A nanobody against a DUF2087 domain

The target's only tryptophan sits in a loop at the binding site, between acidic residues on neighboring stretches of chain. The target is a DUF2087 domain-containing protein from Bacilli, possibly just one domain of it, and the binder is a 114-residue nanobody. Every structure here, and every gain, loss or tie, is a computed estimate rather than a measurement.

Target sequence: MDKIVERFMKDDKIQTIPRKEKDKIALLQYLCREFEIGHAYSEKEVNRILKRFYNDFAILRRYLVDYQLLQRDLEGKWYELAQSHHDDETSTVE

Starting nanobody: QVQLVETGGGLVQPGGSLRLSCTASGFDFSLNMMTWYRQAPGKQRELVAVIGKLGTSTNYTDSVRGRFTISRDNTKNMVYLQMNSLKPEDTAVYYCNVQPSDSWGQGTQVTVSS

This is the structural model for those sequences.
């Protein structure tokens, strides 16, 4: 997490979207810290959160959905954080 | 395969109540946000209600807010829609859904007529 922030962000702004899929997913997972587990966010709320990090927040929102880090309804009105990697690791490791 | 089975529809008078149920299988139900949609004849399918995976966060389309309540039971893999103060404009086939699945159930018909 800290390494991906050091490489691709400055002052909480994404400087460059990583081209490599592994790095892209790692950056997107870092952004997931802004979302509360189990809370259904409106598209407007998601956009507001993401705009803090990148002006083209719509591409971030699309990536988060495409990589299954956010789940949404068919009409794209409501978004929820998908299963947390942390929650999976906790339940599996124990 | 995702399978969704909706039940509980029927014919009711205006002001009446119905409780819809959806039984879900073929995916990890407790990890997924669930939605109810409805489709009236000649109209596009529209979102009615959404419930987050923990069951604590819900939202509704404006036309049903205060009348409909979505809930879920993660131990039974079921999602519910309690429909009160029903109006003729609520007449539709109701579907539950999970994304990004392409699977839909048959739906359950709700008809509100005097």
């Amino acid at each position: 997490m800290d390494k991906i922030v050091e490489r691709f962000m400055k002052d909480d702004k994404i400087q460059t979207i990583p081209r490599k899929e592994k790095d892209k997913i790692a950056l997107l997972q870092y952004l997931c810290r802004e979302f509360e587990i189990g809370h259904a966010y409106s598209e407007k709320e998601v956009n507001r959160i993401l705009k803090r990090f990148y002006n083209d927040f719509a591409i971030l929102r699309r990536y988060l959905v495409d990589y299954q880090l956010l789940q949404r309804d068919l009409e794209g009105k409501w978004y929820e954080l998908a299963q947390s990697h942390h929650d999976d690791e906790t339940s599996t490791v124990e | 395969q995702v399978q969704l089975v909706e039940t509980g529809g029927g014919l009711v008078q205006p002001g009446g109540s119905l409780r819809l149920s959806c039984t879900a299988s073929g995916f990890d139900f407790s990890l997924n946000m669930m939605t109810w949609y409805r489709q009236a004849p000649g109209k596009q399918r529209e979102l009615v209600a959404v419930i987050g995976k923990l069951g604590t966060s819900t939202n509704y389309t404006d036309s049903v807010r205060g009348r409909f309540t979505i809930s879920r039971d993660n131990t039974k893999n079921m999602v519910y829609l309690q429909m009160n103060s029903l109006k003729p404009e609520d007449t539709a086939v109701y579907y539950c859904n999970v994304q990004p699945s392409d699977s839909w159930g048959q739906g359950t018909q709700v008809t509100v007529s005097s």

Numbering runs sequentially along each chain, without an antibody scheme. The tryptophan is W78, and the site also includes the target's strand residues Q71, R72 and E80 and loop residues I37 to A40 and D73 to E75. Each step mutates the incumbent, the best design so far. Mutated positions are always the binder's, and the residues they contact are the target's.

Step 1. The mutation is P to A at position 100, in CDR3, where proline makes no lasting contact. The modelled interaction gets weaker. A100 forms a backbone-to-backbone hydrogen bond with R72 and rests against L74, but binder Q99 trades its backbone bond to Q71 and its contacts with D73 and L74 for packing against Q71. Alanine supplies the backbone NH that proline lacks, apparently at its neighbor's expense.

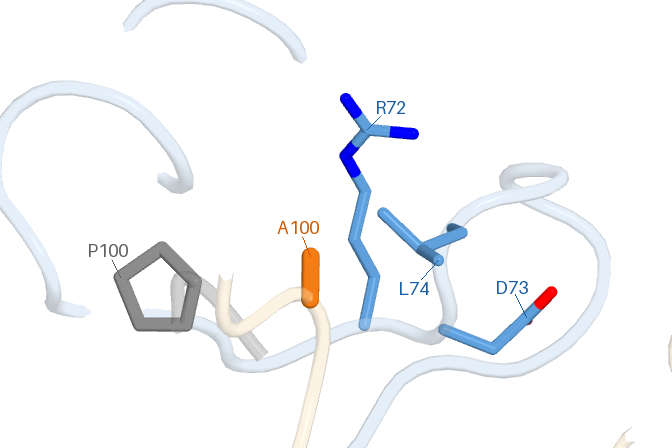
P to A at position 100 near target R72, D73 and L74, with the old side chain gray, the new one orange and the target blue. The close-ups each come from a single predicted structure, whose polar contacts are dashed; some don't hold up in repeat predictions, and the text doesn't count them.

Step 2. Three mutations come together: L to R at position 31, M to L at 33 and Q to S at 99. In CDR1, L31 grazes Q71 and Q83, while M33 bonds through its backbone to Q71 and lies against Q71, R72, D73, W78 and E80. Q99 makes its own backbone bond to Q71 and touches D73 and L74. The modelled interaction is far weaker, with no reliable pose, and the blame cannot be divided.

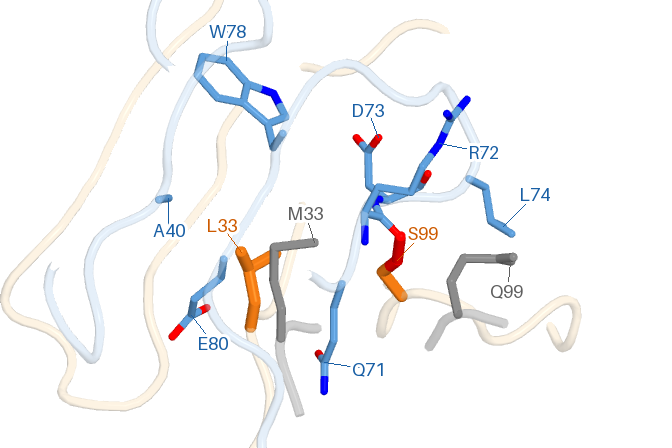
M to L at 33 and Q to S at 99, with target Q71 to L74, W78 and E80.

Step 3. L to R at position 31 and Q to S at 99 now join P to A at 100. Of the old residues, Q99 does most of the contacting, at Q71, D73 and L74. The modelled interaction weakens sharply. The binder cannot be placed with confidence, so the cause stays open.

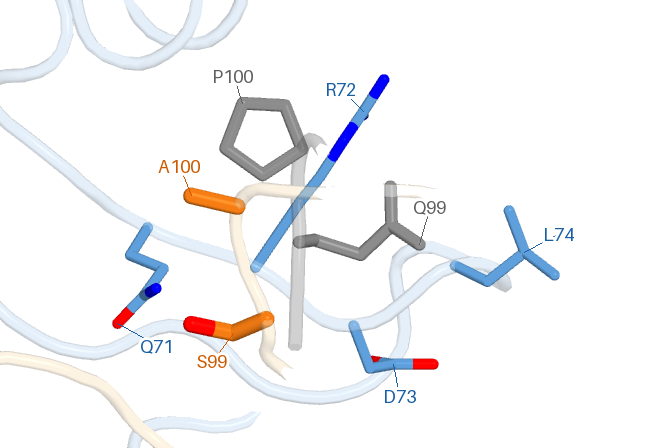
Q to S at 99 and P to A at 100, overlaid on the earlier pose, near target Q71 to L74.

Step 4. CDR2 takes G to R at position 52, L to V at 54 and T to S at 56. G52 brushes G38 and E80, L54 leans on I37 and G38, and T56 only skims G38. A much weaker modelled interaction follows, without a trustworthy pose. Arginine may crowd the space left by glycine, though no variant tests it alone.

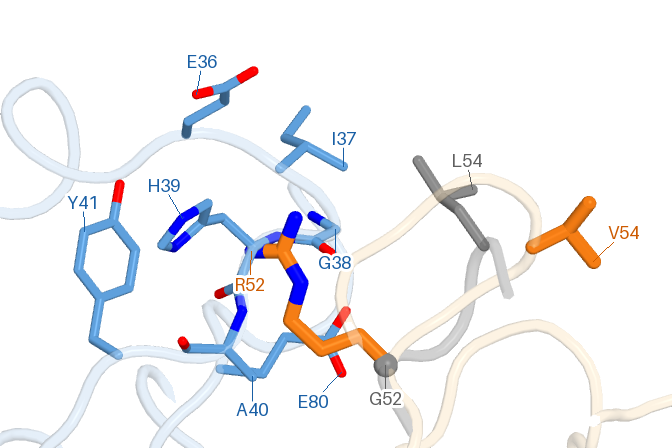
G to R at 52 and L to V at 54, overlaid on the earlier pose, near target I37, G38 and E80.

Step 5. The mutations are L to Y at position 31, T to D at 35 and K to L at 53. L31 lightly touches Q71 and Q83, and T35 lightly touches D73. K53, in CDR2, lies against E80, bonds to it through the backbone, and also bonds to the backbone of L81. The modelled interaction gets far weaker and the pose is uncertain. Aspartate near D73 and a nonpolar leucine near E80 are both plausible culprits.

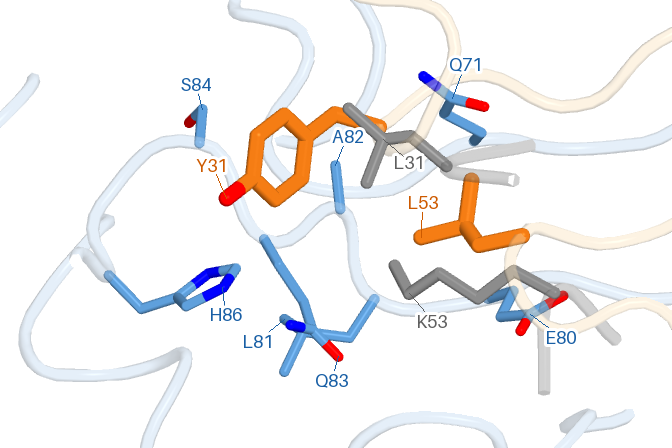
K to L at 53 and L to Y at 31, with target Q71, E80, L81 and Q83.

Step 6. M to L at position 33 stands alone, replacing the residue that spans Q71, R72, D73, W78 and E80. The modelled interaction is much weaker, and no dependable pose emerges. Branched leucine probably cannot follow the path of the slender, flexible methionine. This mutation could by itself account for step 2.

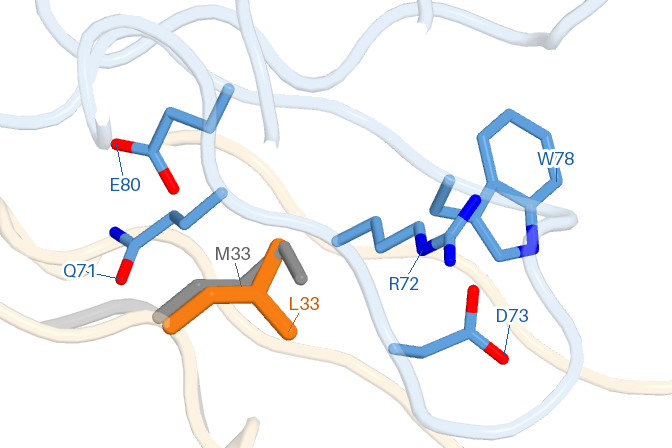
M to L at 33 among target Q71, R72, D73, W78 and E80.

Step 7. V to L at position 50 enlarges a CDR2 side chain that rests on W78. The modelled interaction weakens greatly, leaving the placement in doubt. Both residues are hydrophobic, so the likely problem is limited room against the indole ring.

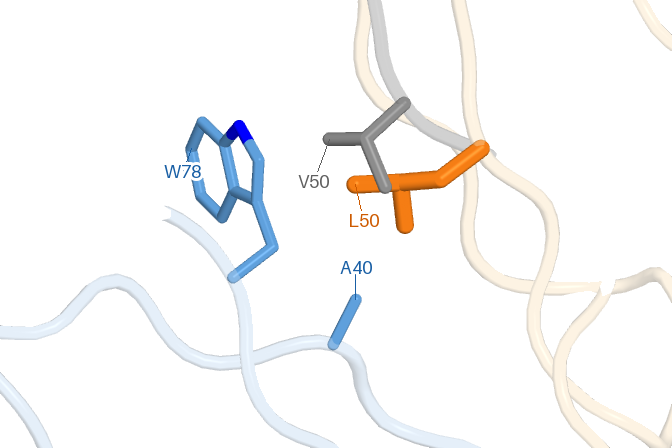
V to L at 50 beside target A40 and W78.

Step 8. K to R at position 53 keeps the positive charge on a residue that contacts E80 and L81. The modelled interaction comes out weaker. R53 retains those contacts and adds a salt bridge to E80, and binder L31 gains a backbone bond to Q71. However, binder N32 and Q99 lose their bonds to Q71, and L54 leaves I37. These losses may outweigh the gains.

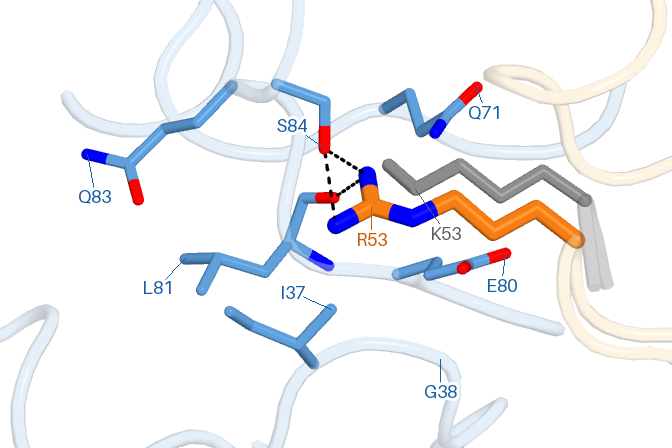
K to R at 53 near target Q71, E80 and L81.

Step 9. Q to S at position 99 shortens the residue that bonds to Q71 and touches D73 and L74. The result is a far weaker modelled interaction with no credible pose. In this background, CDR3 may rely on the glutamine to reach the D73 and L74 loop.

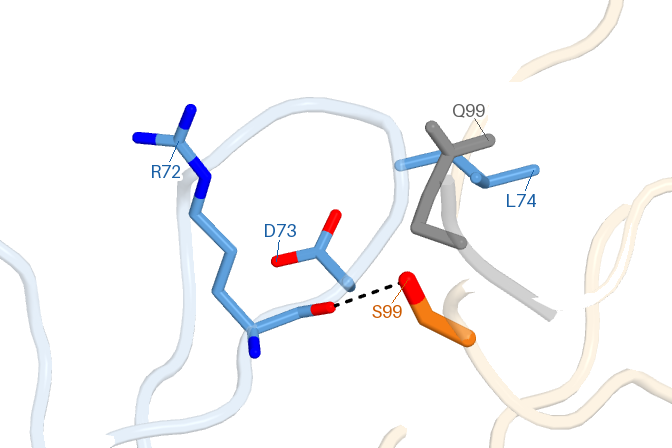
Q to S at 99 beside target R72, D73 and L74.

Step 10. L to R at position 31 accompanies N to Y at 32 and K to F at 53. L31 is marginal at the interface, N32 hydrogen bonds to Q71, and K53 engages E80 and L81. The modelled interaction gets much weaker, and its geometry is unresolved. Aromatic rings may suit these polar partners poorly, but neither is tested separately.

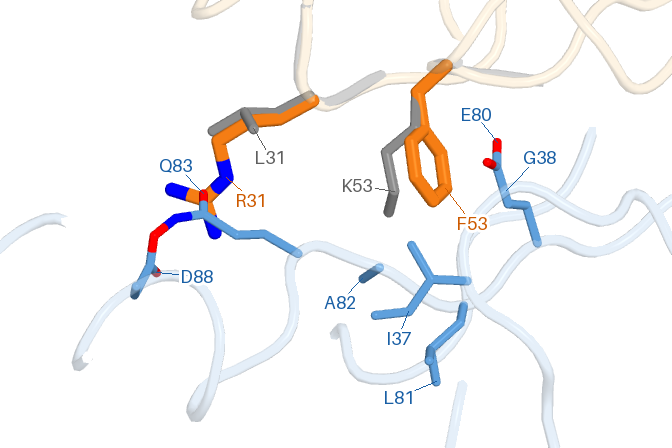
K to F at 53 and L to R at 31, overlaid on the earlier pose, near target E80, L81 and Q83.

Step 11. N to S at position 59 trims another CDR2 residue lying against W78. The modelled interaction becomes far weaker, with no convincing pose. Serine is perhaps too short to cover the ring as the flat amide does.

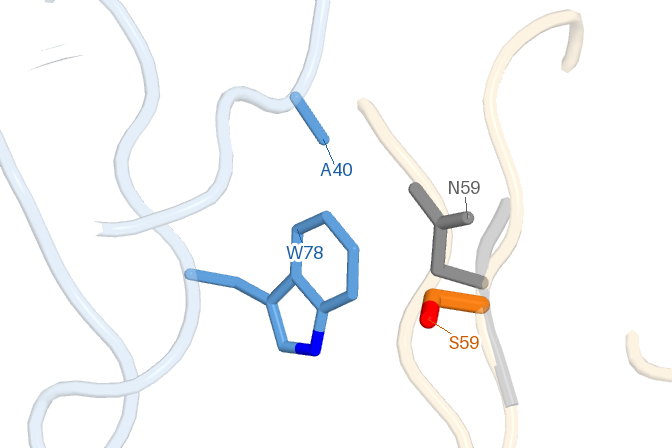
N to S at 59 beside target A40 and W78.

Step 12. S to H at position 57 replaces a CDR2 serine that touches H39 and bonds to the backbone of A40. The modelled interaction weakens. H57 keeps both contacts, adds a hydrogen bond to H39 and packs against A40, while binder L47 reaches target K77. The contacts do not explain the decline.

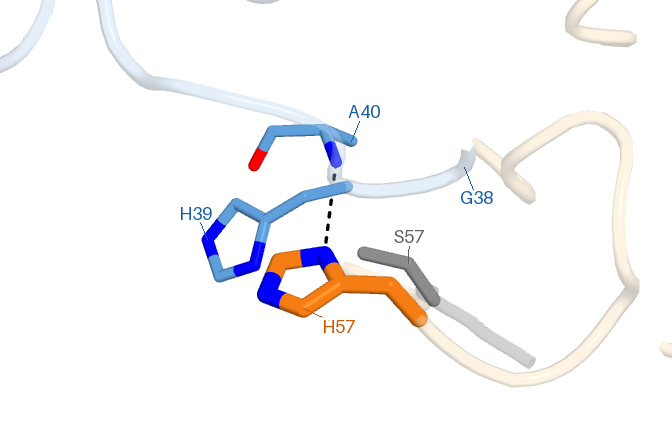
S to H at 57 beside target G38, H39 and A40.

Step 13. N to Q at position 32 lengthens the amide that hydrogen bonds to Q71. The modelled interaction is weaker. Q32 merely grazes Q71 and E80, binder Q99 loses its bond to Q71, and L54 comes off I37. The extra methylene probably moves the amide out of bonding position.

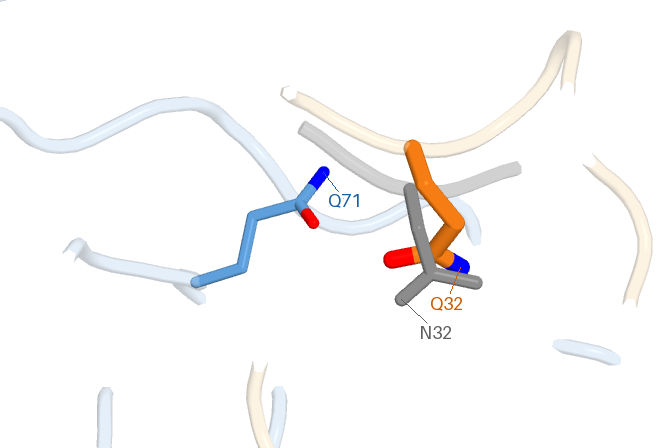
N to Q at 32 beside target Q71.

Step 14. The mutations are N to H at position 32, L to I at 54 and N to D at 59. The old residues contact Q71, the I37 and G38 pair, and W78, respectively. The modelled interaction weakens steeply and no pose is secure. With separate parts of the site disturbed at once, no single cause stands out.

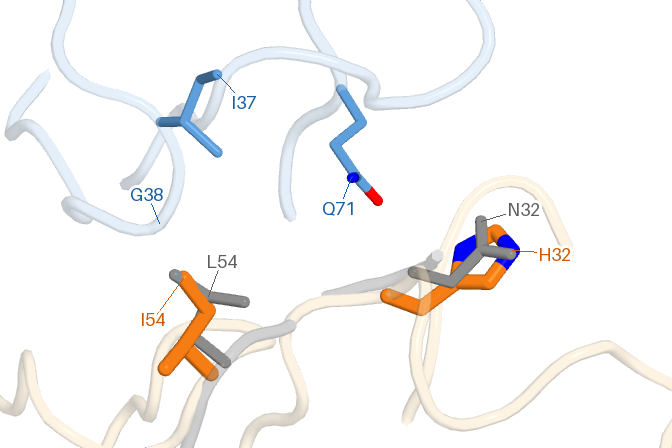
L to I at 54 and N to H at 32, with target I37, G38 and Q71.

Step 15. N to T at position 32, M to H at 33 and K to R at 53 alter the bond to Q71, the broad methionine contact and the hold on E80. The modelled interaction is far weaker, with an unreliable pose. Step 6 makes the loss of methionine a reasonable suspect, though arginine is also costly alone.

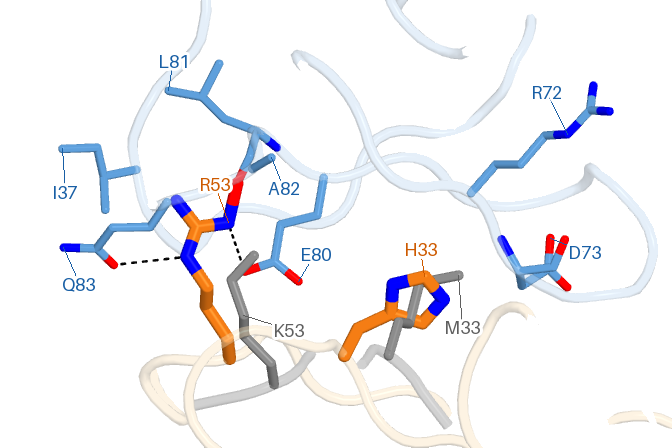
K to R at 53 and M to H at 33, with target R72, D73, E80 and L81.

Step 16. G to A at position 52 adds a methyl group where glycine only brushes G38 and E80. The modelled interaction gets stronger, and this variant becomes the incumbent. A52 settles against G38, and binder K53 gains a salt bridge to E80. The methyl may fill a small gap or steady CDR2.

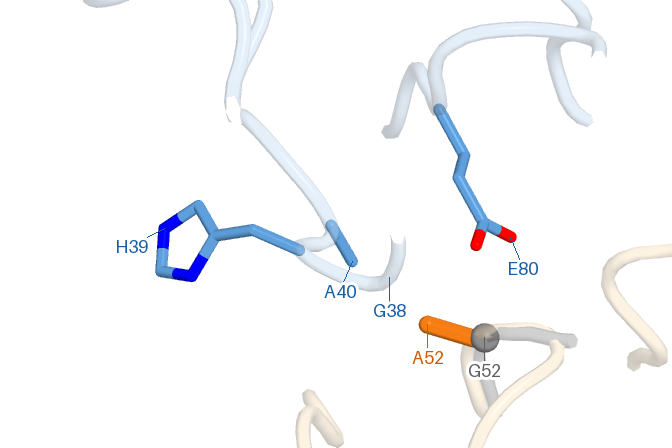
G to A at 52 near target G38 and E80.

Step 17. P to A at position 100 again replaces the proline with no lasting contact, now with A52 present. The modelled interaction is essentially unchanged, so the incumbent stays. A100 bonds to the R72 backbone and touches L74, and binder L31 gains a backbone bond to Q71. Binder Q99 now packs against Q71 but loses its bond there and its contact with D73, while Y37 leaves E75. Gains and losses seem to cancel.

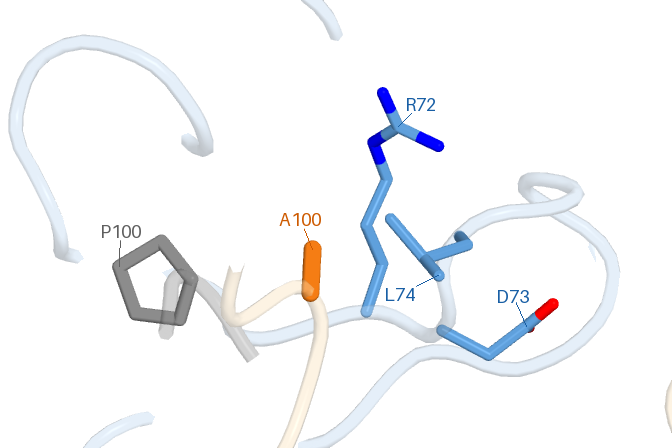
P to A at 100 beside target R72, D73 and L74.

Step 18. K to S at position 53, Q to S at 99 and P to A at 100 enter together. K53 has hydrogen bonds to E80 and L81 plus the E80 salt bridge, Q99 contacts Q71, D73 and L74, and P100 has no steady partner. The modelled interaction grows stronger, giving a new incumbent. S53 bonds to E80 through both backbone and side chain, S99 bonds to Q71, and A100 pairs with the R72 backbone and touches L74. Binder L31 gains a backbone bond to Q71 as N32 loses its bond there, M33 leaves E80, and A52 leaves G38. A100 may take over the L74 contact that S99 gives up, but that pair also appears in the much weaker variant of step 3. The credit belongs to the combination in this background.

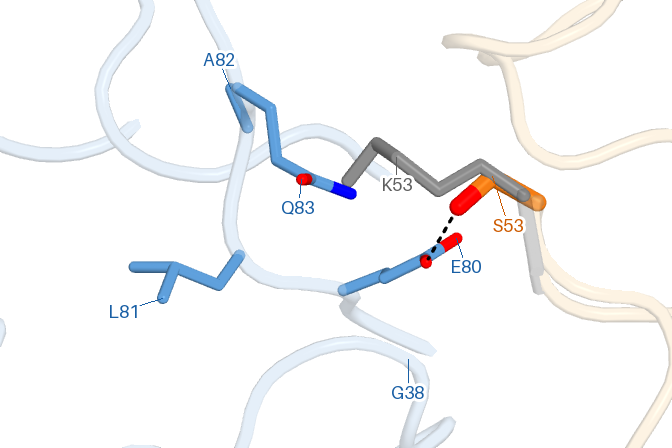
K to S at 53 near target G38, E80 and L81.

The best design carries A52, S53, S99 and A100. Its modelled interaction is far stronger than the starting one, and its interface is predicted with confidence.

Final nanobody: QVQLVETGGGLVQPGGSLRLSCTASGFDFSLNMMTWYRQAPGKQRELVAVIASLGTSTNYTDSVRGRFTISRDNTKNMVYLQMNSLKPEDTAVYYCNVSASDSWGQGTQVTVSS

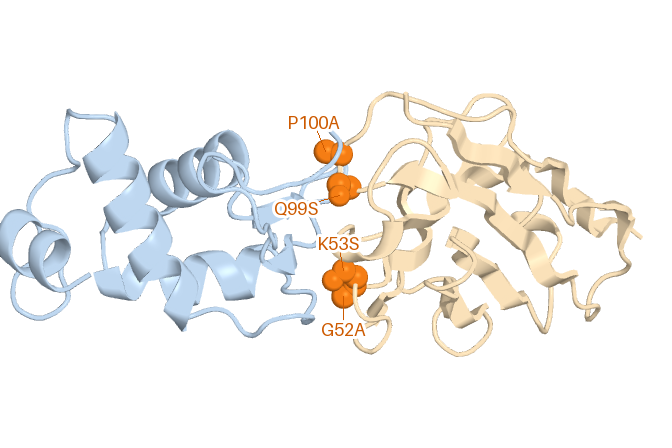
The final complex, with the target pale blue, the binder pale orange and the mutated side chains as orange spheres.

The predictions favor a closely fitted cover for target W78: flexible methionine at binder position 33, compact valine at 50 and asparagine at 59, supported by framework L47. Target L74 takes the aromatic framework residues Y37 and W104, along with A100. The strand at Q71 and R72 suits hydrogen bonds from the binder backbone at 31, 33 and 100 and from serine at 99. In CDR2, the favored set is a small alanine at 52, serine at 53 for target E80, leucine at 54 against G38, and serine at 57 against H39 and A40. A salt bridge to E80 appears dispensable.

The predictions disfavor even conservative swaps around W78, as well as longer side chains at 32 and 57 and arginine at 53. They favor serine at 99 only together with the other final mutations, and added contacts alone are a poor guide to a stronger modelled interaction.